# Reading a Nanobody Interface: Edits Against an Archaeal Dihydroneopterin Aldolase

The target was a dihydroneopterin aldolase from Nitrososphaerota, or possibly one domain of it. Enzymes of this family are known from folate biosynthesis. The binder was a nanobody, a single antibody domain that reaches its target mainly through three loops, CDR1, CDR2 and CDR3.

Target sequence: MRGGVERVVKRLFPRGFSDRERAVFEAGVALGVAAHAAAGLPVAGGLAAKAVEKALERCLGLQPYRRSVKVRIRPRRGRKRHEYDYDTLTPEIMDVKVVVSYGGFEVTARMRYLKEIRYPLMYVEKITGDVS

Starting binder sequence: QVQLVESGGGVVQAGGSLRLSCAASGSSLSDYNPAWYRQAPGNVRRLVAAINSVAGNTNYEDSVRGRFTISRDNAENTVSLQMNSLKPEDTAIYYCNVKSIESMFGPDGNSWGQGTQVTVSS

The two are predicted to dock like this:
Amino acid sequence: MRGGVERVVKRLFPRGFSDRERAVFEAGVALGVAAHAAAGLPVAGGLAAKAVEKALERCLGLQPYRRSVKVRIRPRRGRKRHEYDYDTLTPEIMDVKVVVSYGGFEVTARMRYLKEIRYPLMYVEKITGDVS
Amino acid sequence: QVQLVESGGGVVQAGGSLRLSCAASGSSLSDYNPAWYRQAPGNVRRLVAAINSVAGNTNYEDSVRGRFTISRDNAENTVSLQMNSLKPEDTAIYYCNVKSIESMFGPDGNSWGQGTQVTVSS
Repeated sequence: MRGGVERVVKRLFPRGFSDRERAVFEAGVALGVAAHAAAGLPVAGGLAAKAVEKALERCLGLQPYRRSVKVRIRPRRGRKRHEYDYDTLTPEIMDVKVVVSYGGFEVTARMRYLKEIRYPLMYVEKITGDVS
Repeated sequence: QVQLVESGGGVVQAGGSLRLSCAASGSSLSDYNPAWYRQAPGNVRRLVAAINSVAGNTNYEDSVRGRFTISRDNAENTVSLQMNSLKPEDTAIYYCNVKSIESMFGPDGNSWGQGTQVTVSS
């Protein structure tokens, strides 16, 4: 976002909303978009998955404050058993890492499937602020 | 492993311009998302400008937007910060930073330069 636009955007947030809170919010938005942007897209074999990974990384990285976006798609099978045997893109087969920098803060956020709870959890992995 | 060396800092009068340069060695900058940070006396280090190399976009701190321009030169393996209309508030140590594009797991792959002092006198 350009500087004039950001001034308008900031006025919509509550008074006292910190740069740290903003960085976390932006990271969450990025994960939410990642989870839904290509939902249902057929992915078969490694080539299709890699193409989708790169497309998502490029598109998700266009939004402001995103220092890095990485996507890995792990299809459940690498070989088709028949002509209709393919995975569809869902959060269960995705691993997403987003790094957001806003103000003096850096937030690393993830979406990954946790076998322990059988759920593709979105969470904040790390928050750092620069100190001398 | 990438090594970063900043240059171009110095003393300049308010309203003046400076161009910072960060030379990278040991790896191609095309494998990284480069940025400039700054740390003013008594303050935390803050992002000034960044390039997302995969997306091709840039991002700026509000206070420098329209005055500073981050750019890269892949042939020279450098990233630069053109600083125009400088203000006393821009006085800080400026740091070059790169973050690895390909790191999915483990450390984020941050590398930092030593910093270069910019002092803007009124």

Residues are numbered sequentially along each chain as shown, not by an antibody scheme. Every structure and every binding effect described here was computed, not measured, and whether any of these designs really binds is unknown.

The site on the target combined a helix end and loop, around Arg58 to Arg66, with neighboring strands that included Arg67 to Arg72, Asp95 to Val99 and Glu106 to Arg112. It was rich in positive charge, with a few acids and some greasy patches between. In the starting model, the binder's CDR1 met target Arg67, its CDR2 lay along the helix end and loop, and its CDR3 crossed the strands. Each round below tried its edits on the baseline, meaning the best design so far.

## Round 1: N33W/N52T

This round placed a large aromatic in CDR1 and a smaller polar residue in CDR2. In the baseline, binder Asn33 hydrogen-bonded to target Arg67 through its backbone, and its side chain bonded to Arg67's backbone. The side chain of binder Asn52 bonded to the backbone of target Arg66.

The N33W/N52T variant was predicted to be a much weaker binder than the baseline, which stayed unchanged. The model could not place the variant reliably, so no new contacts can be read. Trp is far bulkier than Asn, which may have crowded the site, but the two edits were not separated.

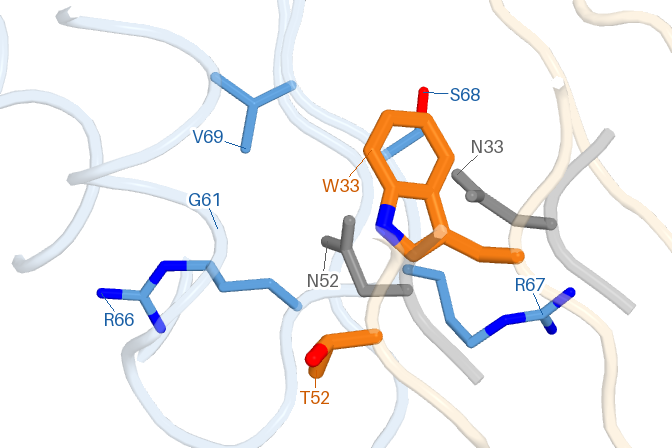
Close-up of N33W/N52T with target residues Gly61, Arg66, Arg67, Ser68 and Val69; the old side chains are gray, the new ones orange and the target's residues blue. Throughout, dashed lines are the polar contacts of just the one model drawn; the text counts only contacts that most of the models share.

## Round 2: P34A/N57D

Binder Pro34, in CDR1, made only marginal contact with target Arg67. Binder Asn57, in CDR2, rested against target Leu62, and its side chain hydrogen-bonded to that residue's backbone. The edits trimmed the proline to alanine and gave position 57 a negative charge.

With P34A/N57D, the binder was predicted to hold the target far less firmly, and neither edit was kept. The variant had no trustworthy placement, and the earlier contacts do not explain so large a loss.

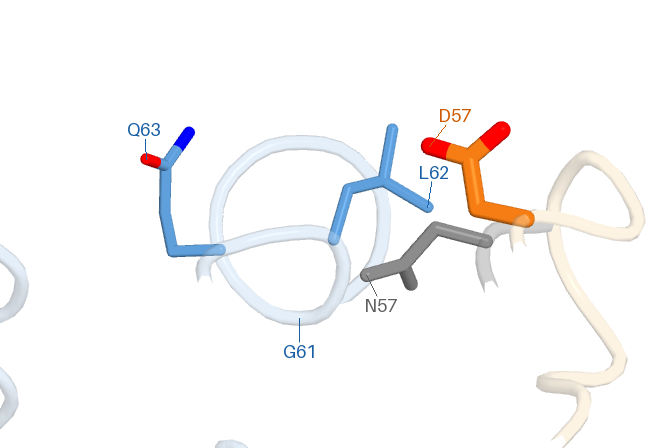
Close-up of N57D with target residues Gly61, Leu62 and Gln63.

## Round 3: P34M/F105T

Position 34 was edited again, this time to a longer, flexible side chain. In CDR3, binder Phe105 lay against target Arg72, Asp95 and Arg110, and threonine took its place.

Predicted binding to the target after P34M/F105T was about unchanged, tentatively, so the baseline stood. Met34 still only brushed Arg67, and Thr105 had no lasting contact with the target. Elsewhere the changes ran both ways. Binder Asn33 gained a hydrogen bond to the backbone of target Arg66 and lay against Arg67, while binder Asn52 switched its bond from Arg66's backbone to Leu62's. Binder Val54 and Ala55 lost contact with target Glu57 and Gly61. These gains and losses may have roughly offset one another.

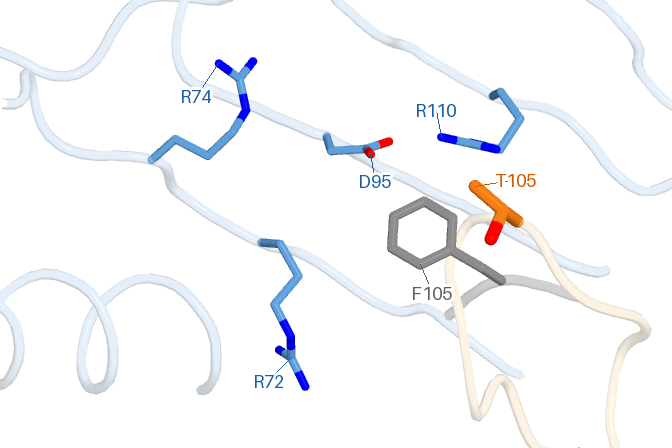
Close-up of F105T with target residues Arg72, Arg74, Asp95 and Arg110.

## Round 4: N59W/G106F

Both edits introduced large aromatics. Binder Asn59, at the end of CDR2, sat against target Tyr65. Binder Gly106, in CDR3, was only just within reach of target Lys97.

Honestly, the N59W/G106F mutant looked like a large step backward in the predictions, and the baseline was retained. No dependable arrangement emerged for either new side chain. Added bulk is a plausible cause, though the result cannot say at which position.

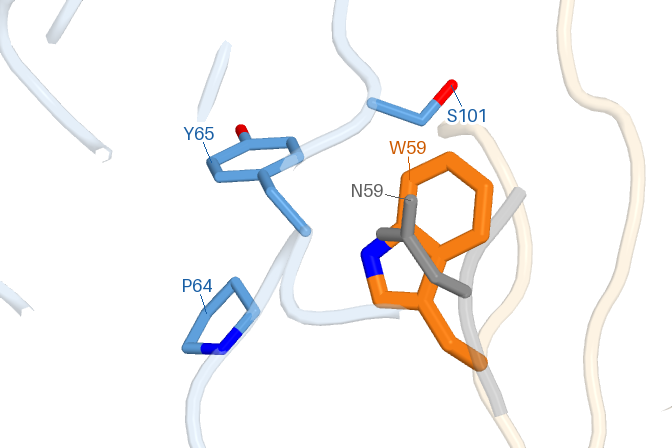
Close-up of N59W with target residues Pro64, Tyr65 and Ser101.

## Round 5: N52W/F105K

Binder Asn52 still bonded to the backbone of target Arg66, and binder Phe105 still covered target Arg72, Asp95 and Arg110. The edits put a bulky aromatic at the first position and a positive charge at the second.

Relative to the baseline, N52W/F105K seemed, by prediction, to strongly disfavor complex formation with the target. The edits were dropped. The modelled position was too uncertain to show new contacts. Lysine beside two target arginines would be expected to meet some charge repulsion, but N52W may have contributed as much or more.

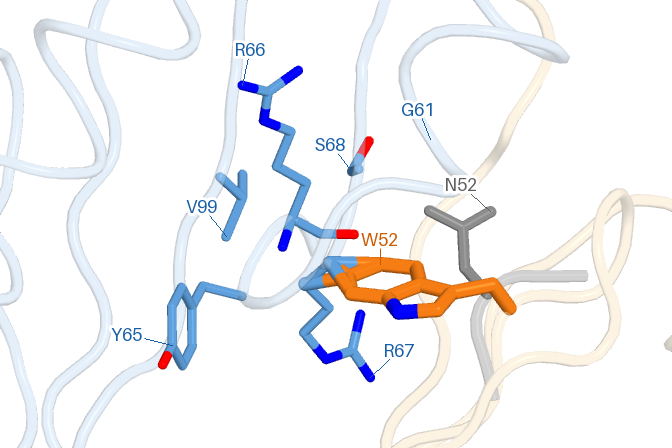
Close-up of N52W with target residues Gly61, Tyr65, Arg66, Arg67, Ser68 and Val99.

## Round 6: A50N/N52W

Here N52W came with a different partner. Binder Ala50, at the start of CDR2, lightly touched target Arg67, while Asn52 kept its bond to Arg66's backbone. Asparagine made position 50 larger and polar.

The A50N/N52W variant was predicted to be a much weaker binder than the baseline, which was left as it was. Again the binder could not be placed with confidence. Both side chains grew, so crowding is a reasonable inference, with no way to divide the blame.

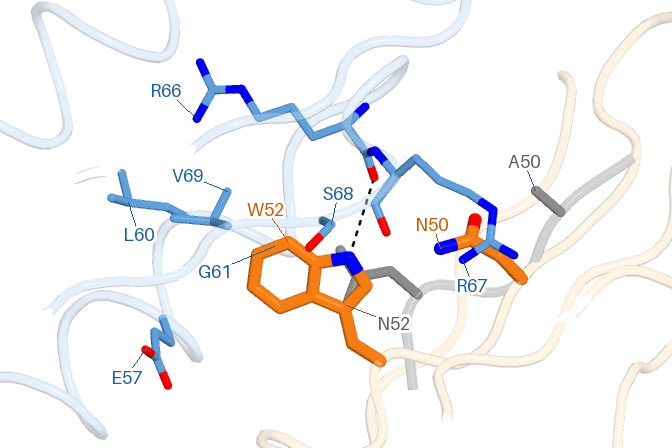
Close-up of A50N/N52W with target residues Glu57, Leu60, Gly61, Arg66, Arg67, Ser68 and Val69.

## Round 7: E102Q/M104V

Both edits fell in CDR3. Binder Glu102 formed a salt bridge with target Lys70. Binder Met104 spread over target Lys70, Arg72, Asp95, Val96 and Lys97, and its backbone bonded to Lys97. The edits removed the charge from the first and shortened the second.

With E102Q/M104V, the binder was predicted to hold the target less firmly, and the baseline kept both original residues. Gln102 made no lasting contact, and Val104 only skimmed Lys70, Arg72 and Lys97. Binder Tyr37 gained a hydrogen bond to target Glu106, and binder Asp108 moved out of that acid's unfavorable vicinity. The likeliest reading is that these gains did not repay the contact lost with the shorter Val104 and uncharged Gln102.

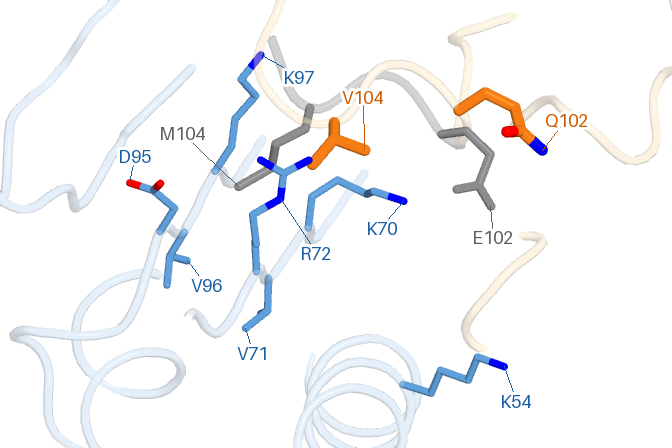
Close-up of E102Q/M104V with target residues Lys54, Lys70, Val71, Arg72, Asp95, Val96 and Lys97.

## Round 8: N97D/I101L

Binder Asn97, at the start of CDR3, hydrogen-bonded to target Arg67. Binder Ile101 had slight contact with target Lys70. One edit swapped an amide for an acid, and the other rearranged a greasy side chain without changing its size much.

Predicted binding to the target after N97D/I101L was greatly reduced, tentatively, and neither edit went forward. There was no reliable placement to inspect. An acid near Arg67 might have been expected to help, so the contacts do not explain this result.

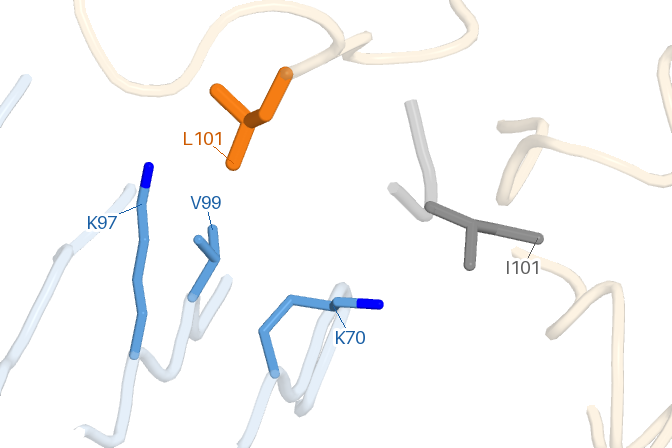
Close-up of I101L, with the variant laid onto the earlier design's pose, and target residues Lys70, Lys97 and Val99.

## Round 9: N33E/N97Q

These edits changed two binder asparagines that both engaged target Arg67. Asn33 did so through its backbone and through a side-chain bond to Arg67's backbone, and Asn97 through a hydrogen bond. Glutamate brought length and negative charge, and glutamine kept the amide but lengthened it.

Honestly, the N33E/N97Q mutant looked like a major step backward in the predictions, so the baseline kept both asparagines. The model gave no firm position for the new residues. Both replacements are longer than asparagine, which may have suited the close contacts poorly.

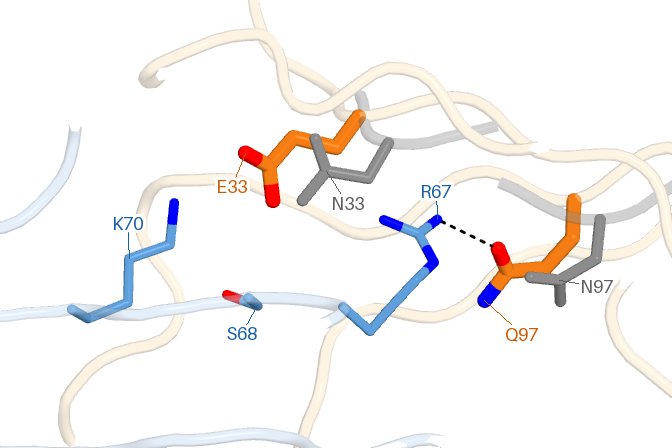
Close-up of N33E/N97Q with target residues Arg67, Ser68 and Lys70.

## Round 10: N52R/N59R

Two long, positively charged side chains were tried in CDR2. Asn52 bonded to the backbone of target Arg66, and Asn59 rested against target Tyr65.

Relative to the baseline, N52R/N59R seemed, by prediction, to strongly disfavor complex formation with the target. The baseline did not change. No credible bound arrangement was found. Two more positive charges close to target Arg66 and Arg67 could plausibly have caused repulsion.

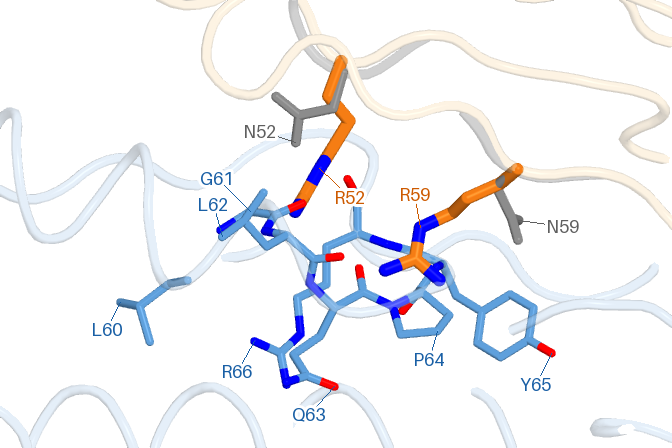
Close-up of N52R/N59R, with the variant laid onto the earlier design's pose, and target residues Leu60, Gly61, Leu62, Gln63, Pro64, Tyr65 and Arg66.

## Round 11: N57R/G109Y

Position 57 was revisited with a long, positively charged side chain. Asn57 lay against target Leu62 and bonded to its backbone. Binder Gly109, late in CDR3, had no lasting contact with the target and became tyrosine.

The N57R/G109Y variant was predicted to be a stronger binder than the baseline. Both edits were carried forward into a new baseline. Arg57 kept the old contacts and added target Pro64, probably because its side chain is longer. Tyr109 still did not touch the target, so its part is unclear. Binder Asn33 gained a hydrogen bond to target Ser68, and binder Ile101 now met Ser68 and Val69. Against that, binder Glu102 lost its salt bridge with Lys70, and Phe105 lost Asp95 and Arg110.

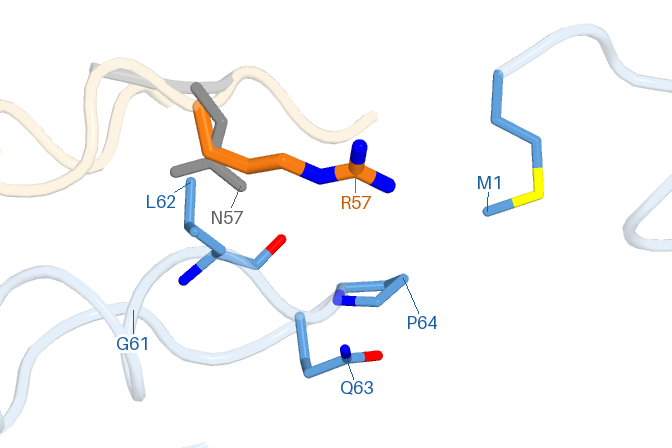
Close-up of N57R with target residues Met1, Gly61, Leu62, Gln63 and Pro64.

## Round 12: A55G/S100R

Binder Ala55, in CDR2, touched target Gly61 and Leu62. Binder Ser100, in CDR3, was at the margin of target Ser68. The edits removed one small side chain and installed a large charged one.

With A55G/S100R, the binder was predicted to hold the target more firmly, and both edits joined the baseline. Gly55 lost its contacts, and Arg100 touched Ser68 no more than serine had. The binder as a whole shifted, however, and Asn33's side chain now bonded to the backbones of target Gly61, Gln63 and Arg66, giving up its bonds to Arg67's backbone and to Ser68. Binder Arg46 also moved off Gly103. The new Asn33 bonds may account for the gain, but the contacts do not show which edit brought them about.

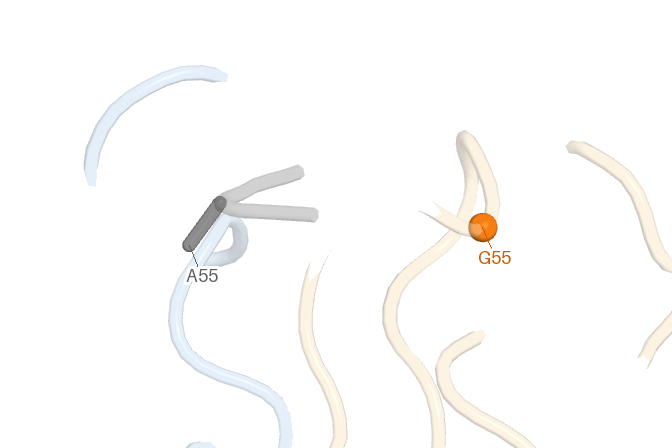
Close-up of A55G, with the old binder laid onto the new pose; no target residue is close enough to be drawn.

## Round 13: K99I/R100S

In the new baseline, binder Lys99 formed a salt bridge with target Glu106 and lay against both Glu106 and Arg67, despite sharing Arg67's charge. Isoleucine removed that charge. The second edit returned Arg100, which only skimmed Ser68, to serine.

Predicted binding to the target after K99I/R100S was greatly reduced, tentatively, and the baseline kept Lys99 and Arg100. Ile99 sat against Arg67 and Val99 but could not form the salt bridge, a likely part of the loss. Ser100 had no lasting contact. The binder shifted again, and Asn33 exchanged its bonds to the backbones of Gly61, Gln63 and Arg66 for one to Ser68. Binder Val54 met Arg58, and Arg57 bonded to Leu62's backbone.

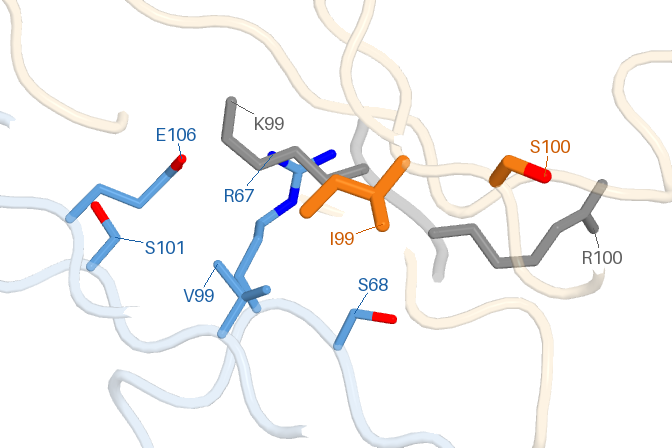
Close-up of K99I/R100S with target residues Arg67, Ser68, Val99, Ser101 and Glu106.

## Round 14: G56R/I101V

Binder Gly56, in CDR2, had no lasting contact with the target. Binder Ile101 was now well buried. Its backbone bonded to target Ser68, and it touched Ser68, Val69, Lys70, Lys97, Val98 and Val99. Valine shortened it slightly.

Honestly, the G56R/I101V mutant looked like a step backward in the predictions, and the baseline was unchanged. Arg56 found no partner. Val101 kept its backbone bond but touched only Lys70 and Lys97, plausibly because it is smaller. Phe105 also lost Arg110.

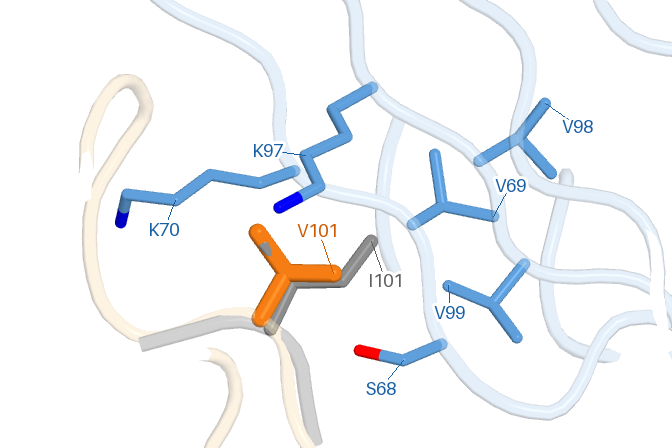
Close-up of I101V with target residues Ser68, Val69, Lys70, Lys97, Val98 and Val99.

## Round 15: N33M/G56Y

Asn33's side chain bonded to the backbones of target Gly61, Gln63 and Arg66, while its own backbone bonded to Arg67. Methionine replaced it, and Gly56, still without a target contact, became tyrosine.

Relative to the baseline, N33M/G56Y seemed, by prediction, to strongly disfavor complex formation with the target, and the edits were set aside. The binder had no reliable placement. Methionine's side chain cannot replace asparagine's hydrogen bonds, a likely contributor, though Tyr56 may also have interfered.

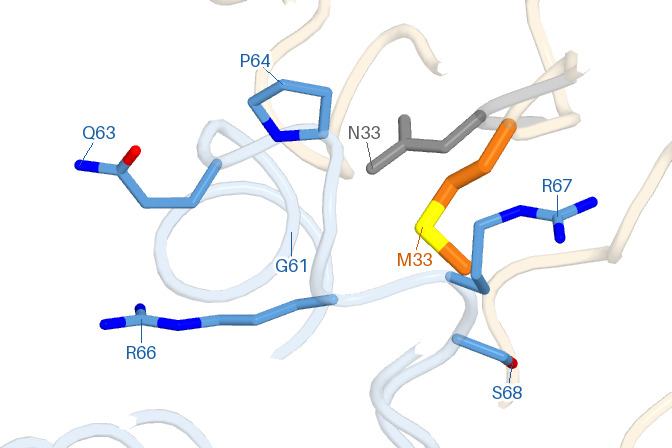
Close-up of N33M, with the variant laid onto the earlier design's pose, and target residues Gly61, Gln63, Pro64, Arg66, Arg67 and Ser68.

## Round 16: R57N/Y109G

These edits undid those of Round 11 while leaving Gly55 and Arg100 in place. Arg57 rested against target Pro64, and Tyr109 had no lasting target contact.

The R57N/Y109G variant was predicted to be a much weaker binder than the baseline, which kept Arg57 and Tyr109. Asn57 bonded to the backbone of Arg58 and lay against Leu62, but no longer met Pro64, as expected of a shorter side chain. Asn33 lost its bonds to the backbones of Gly61, Gln63 and Arg66, while Met104 gained contact with Lys97.

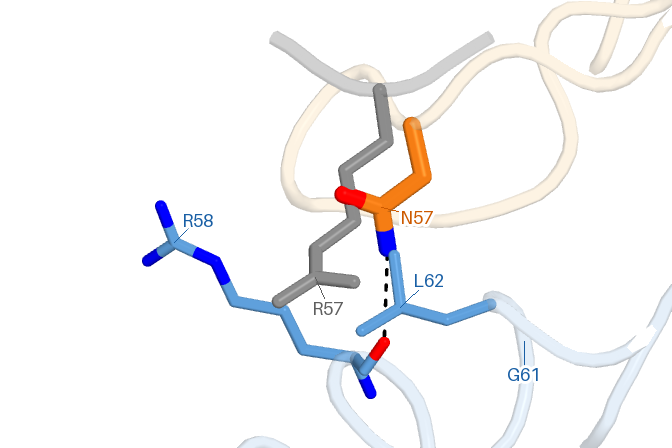
Close-up of R57N, with the old binder laid onto the new pose, and target residues Arg58, Gly61 and Leu62.

## Round 17: A50G/R100L

Ala50 now touched target Pro64, and Arg100 grazed Ser68. The edits removed the first side chain and made the second uncharged and greasy.

With A50G/R100L, the binder was predicted to hold the target far less firmly, so neither edit was adopted. Gly50, with no side chain, lost Pro64, and Leu100 still only grazed Ser68. Asn33 lost its bond to Gln63's backbone, and binder Asp62 came near target Glu6, an unfavorable pairing of like charges. Lys99 moved away from Arg67 and onto Val99, and Met104 reached Arg110. The lost contacts seem modest beside the size of the drop, which they do not fully explain.

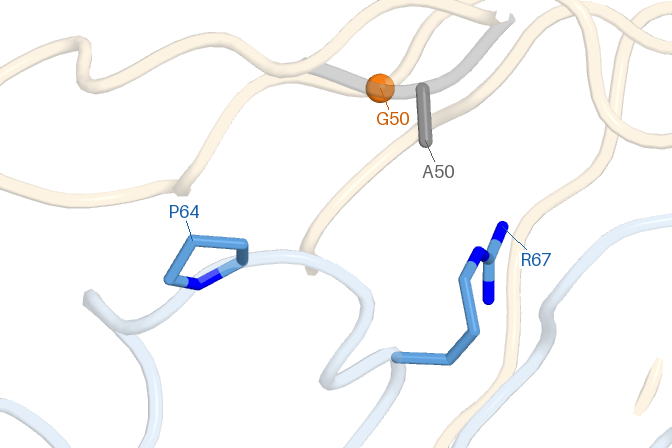
Close-up of A50G with target residues Pro64 and Arg67.

## Round 18: N33S/F105L

Asn33 held the same network of backbones, and Phe105 lay against target Arg110 and Arg112. Serine kept a polar group at position 33 but shortened it, and leucine replaced the aromatic ring with a smaller greasy group.

Predicted binding to the target after N33S/F105L was reduced, tentatively, and the baseline was retained. Ser33 bonded only to Arg67, losing Gly61, Gln63 and Arg66, probably because it is shorter. Leu105 had no lasting contact. Asn52 moved its bond from Leu62's backbone to Gly61's and now lay against Arg67, Ala50 lost Pro64, and Arg46 regained Gly103.

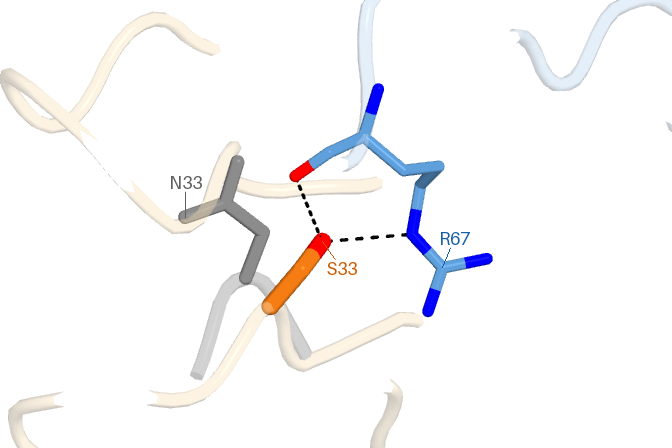
Close-up of N33S, with the old binder laid onto the new pose, and target residue Arg67.

## The best design

The best design was the baseline set in Round 12, which carries A55G, N57R, S100R and G109Y. It was predicted to bind far better than the starting design, with moderate confidence in its modelled interface.

Final binder sequence: QVQLVESGGGVVQAGGSLRLSCAASGSSLSDYNPAWYRQAPGNVRRLVAAINSVGGRTNYEDSVRGRFTISRDNAENTVSLQMNSLKPEDTAIYYCNVKRIESMFGPDYNSWGQGTQVTVSS

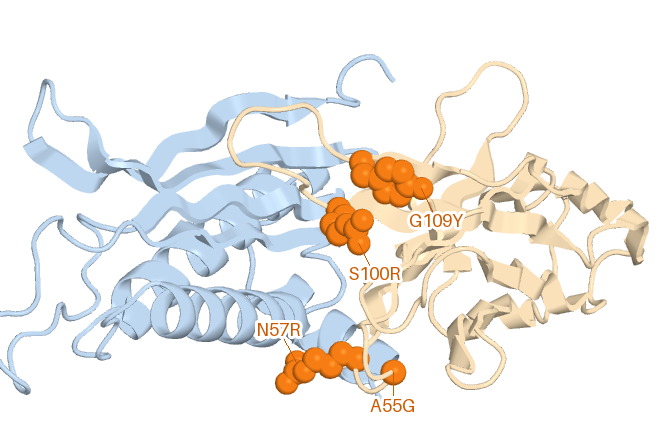
The whole final complex, with the target in pale blue, the binder in pale orange and the side chains that differ from the start as orange spheres.

## What this target wants from a binder

The predictions favor a small amide at binder position 33, where asparagine can bond to the backbones of target Gly61, Gln63 and Arg66. Trp, Glu, Met and Ser all fared worse there, though always alongside another edit. Asparagine is likewise favored at 52, 59 and 97, since every replacement tried was in a losing pair, and alanine at 50, where both a larger residue and glycine did poorly.

At position 57, the predictions favor a long, positively charged side chain that reaches target Pro64. Arginine came in with a gain and left with a large loss, but Tyr109 traveled with it both times. Gly55 and Arg100 also arrived together, and their separate worth is unresolved.

In CDR3, the predictions favor lysine at 99, to pair with target Glu106, and full-sized greasy residues at 101 and 104, to cover the strands. Phe105 is less certain. Losing it was tolerated in one pair and accompanied losses in two others. The Glu102 salt bridge looks dispensable, since it vanished in a round that improved.

What the predictions advise against is bulk or added charge in the close-fitting parts of CDR1 and CDR2, and shortened side chains where the binder covers the strands. A positively charged site does not reward every acid, nor does it rule out every base. Position and reach appear to matter as much as charge.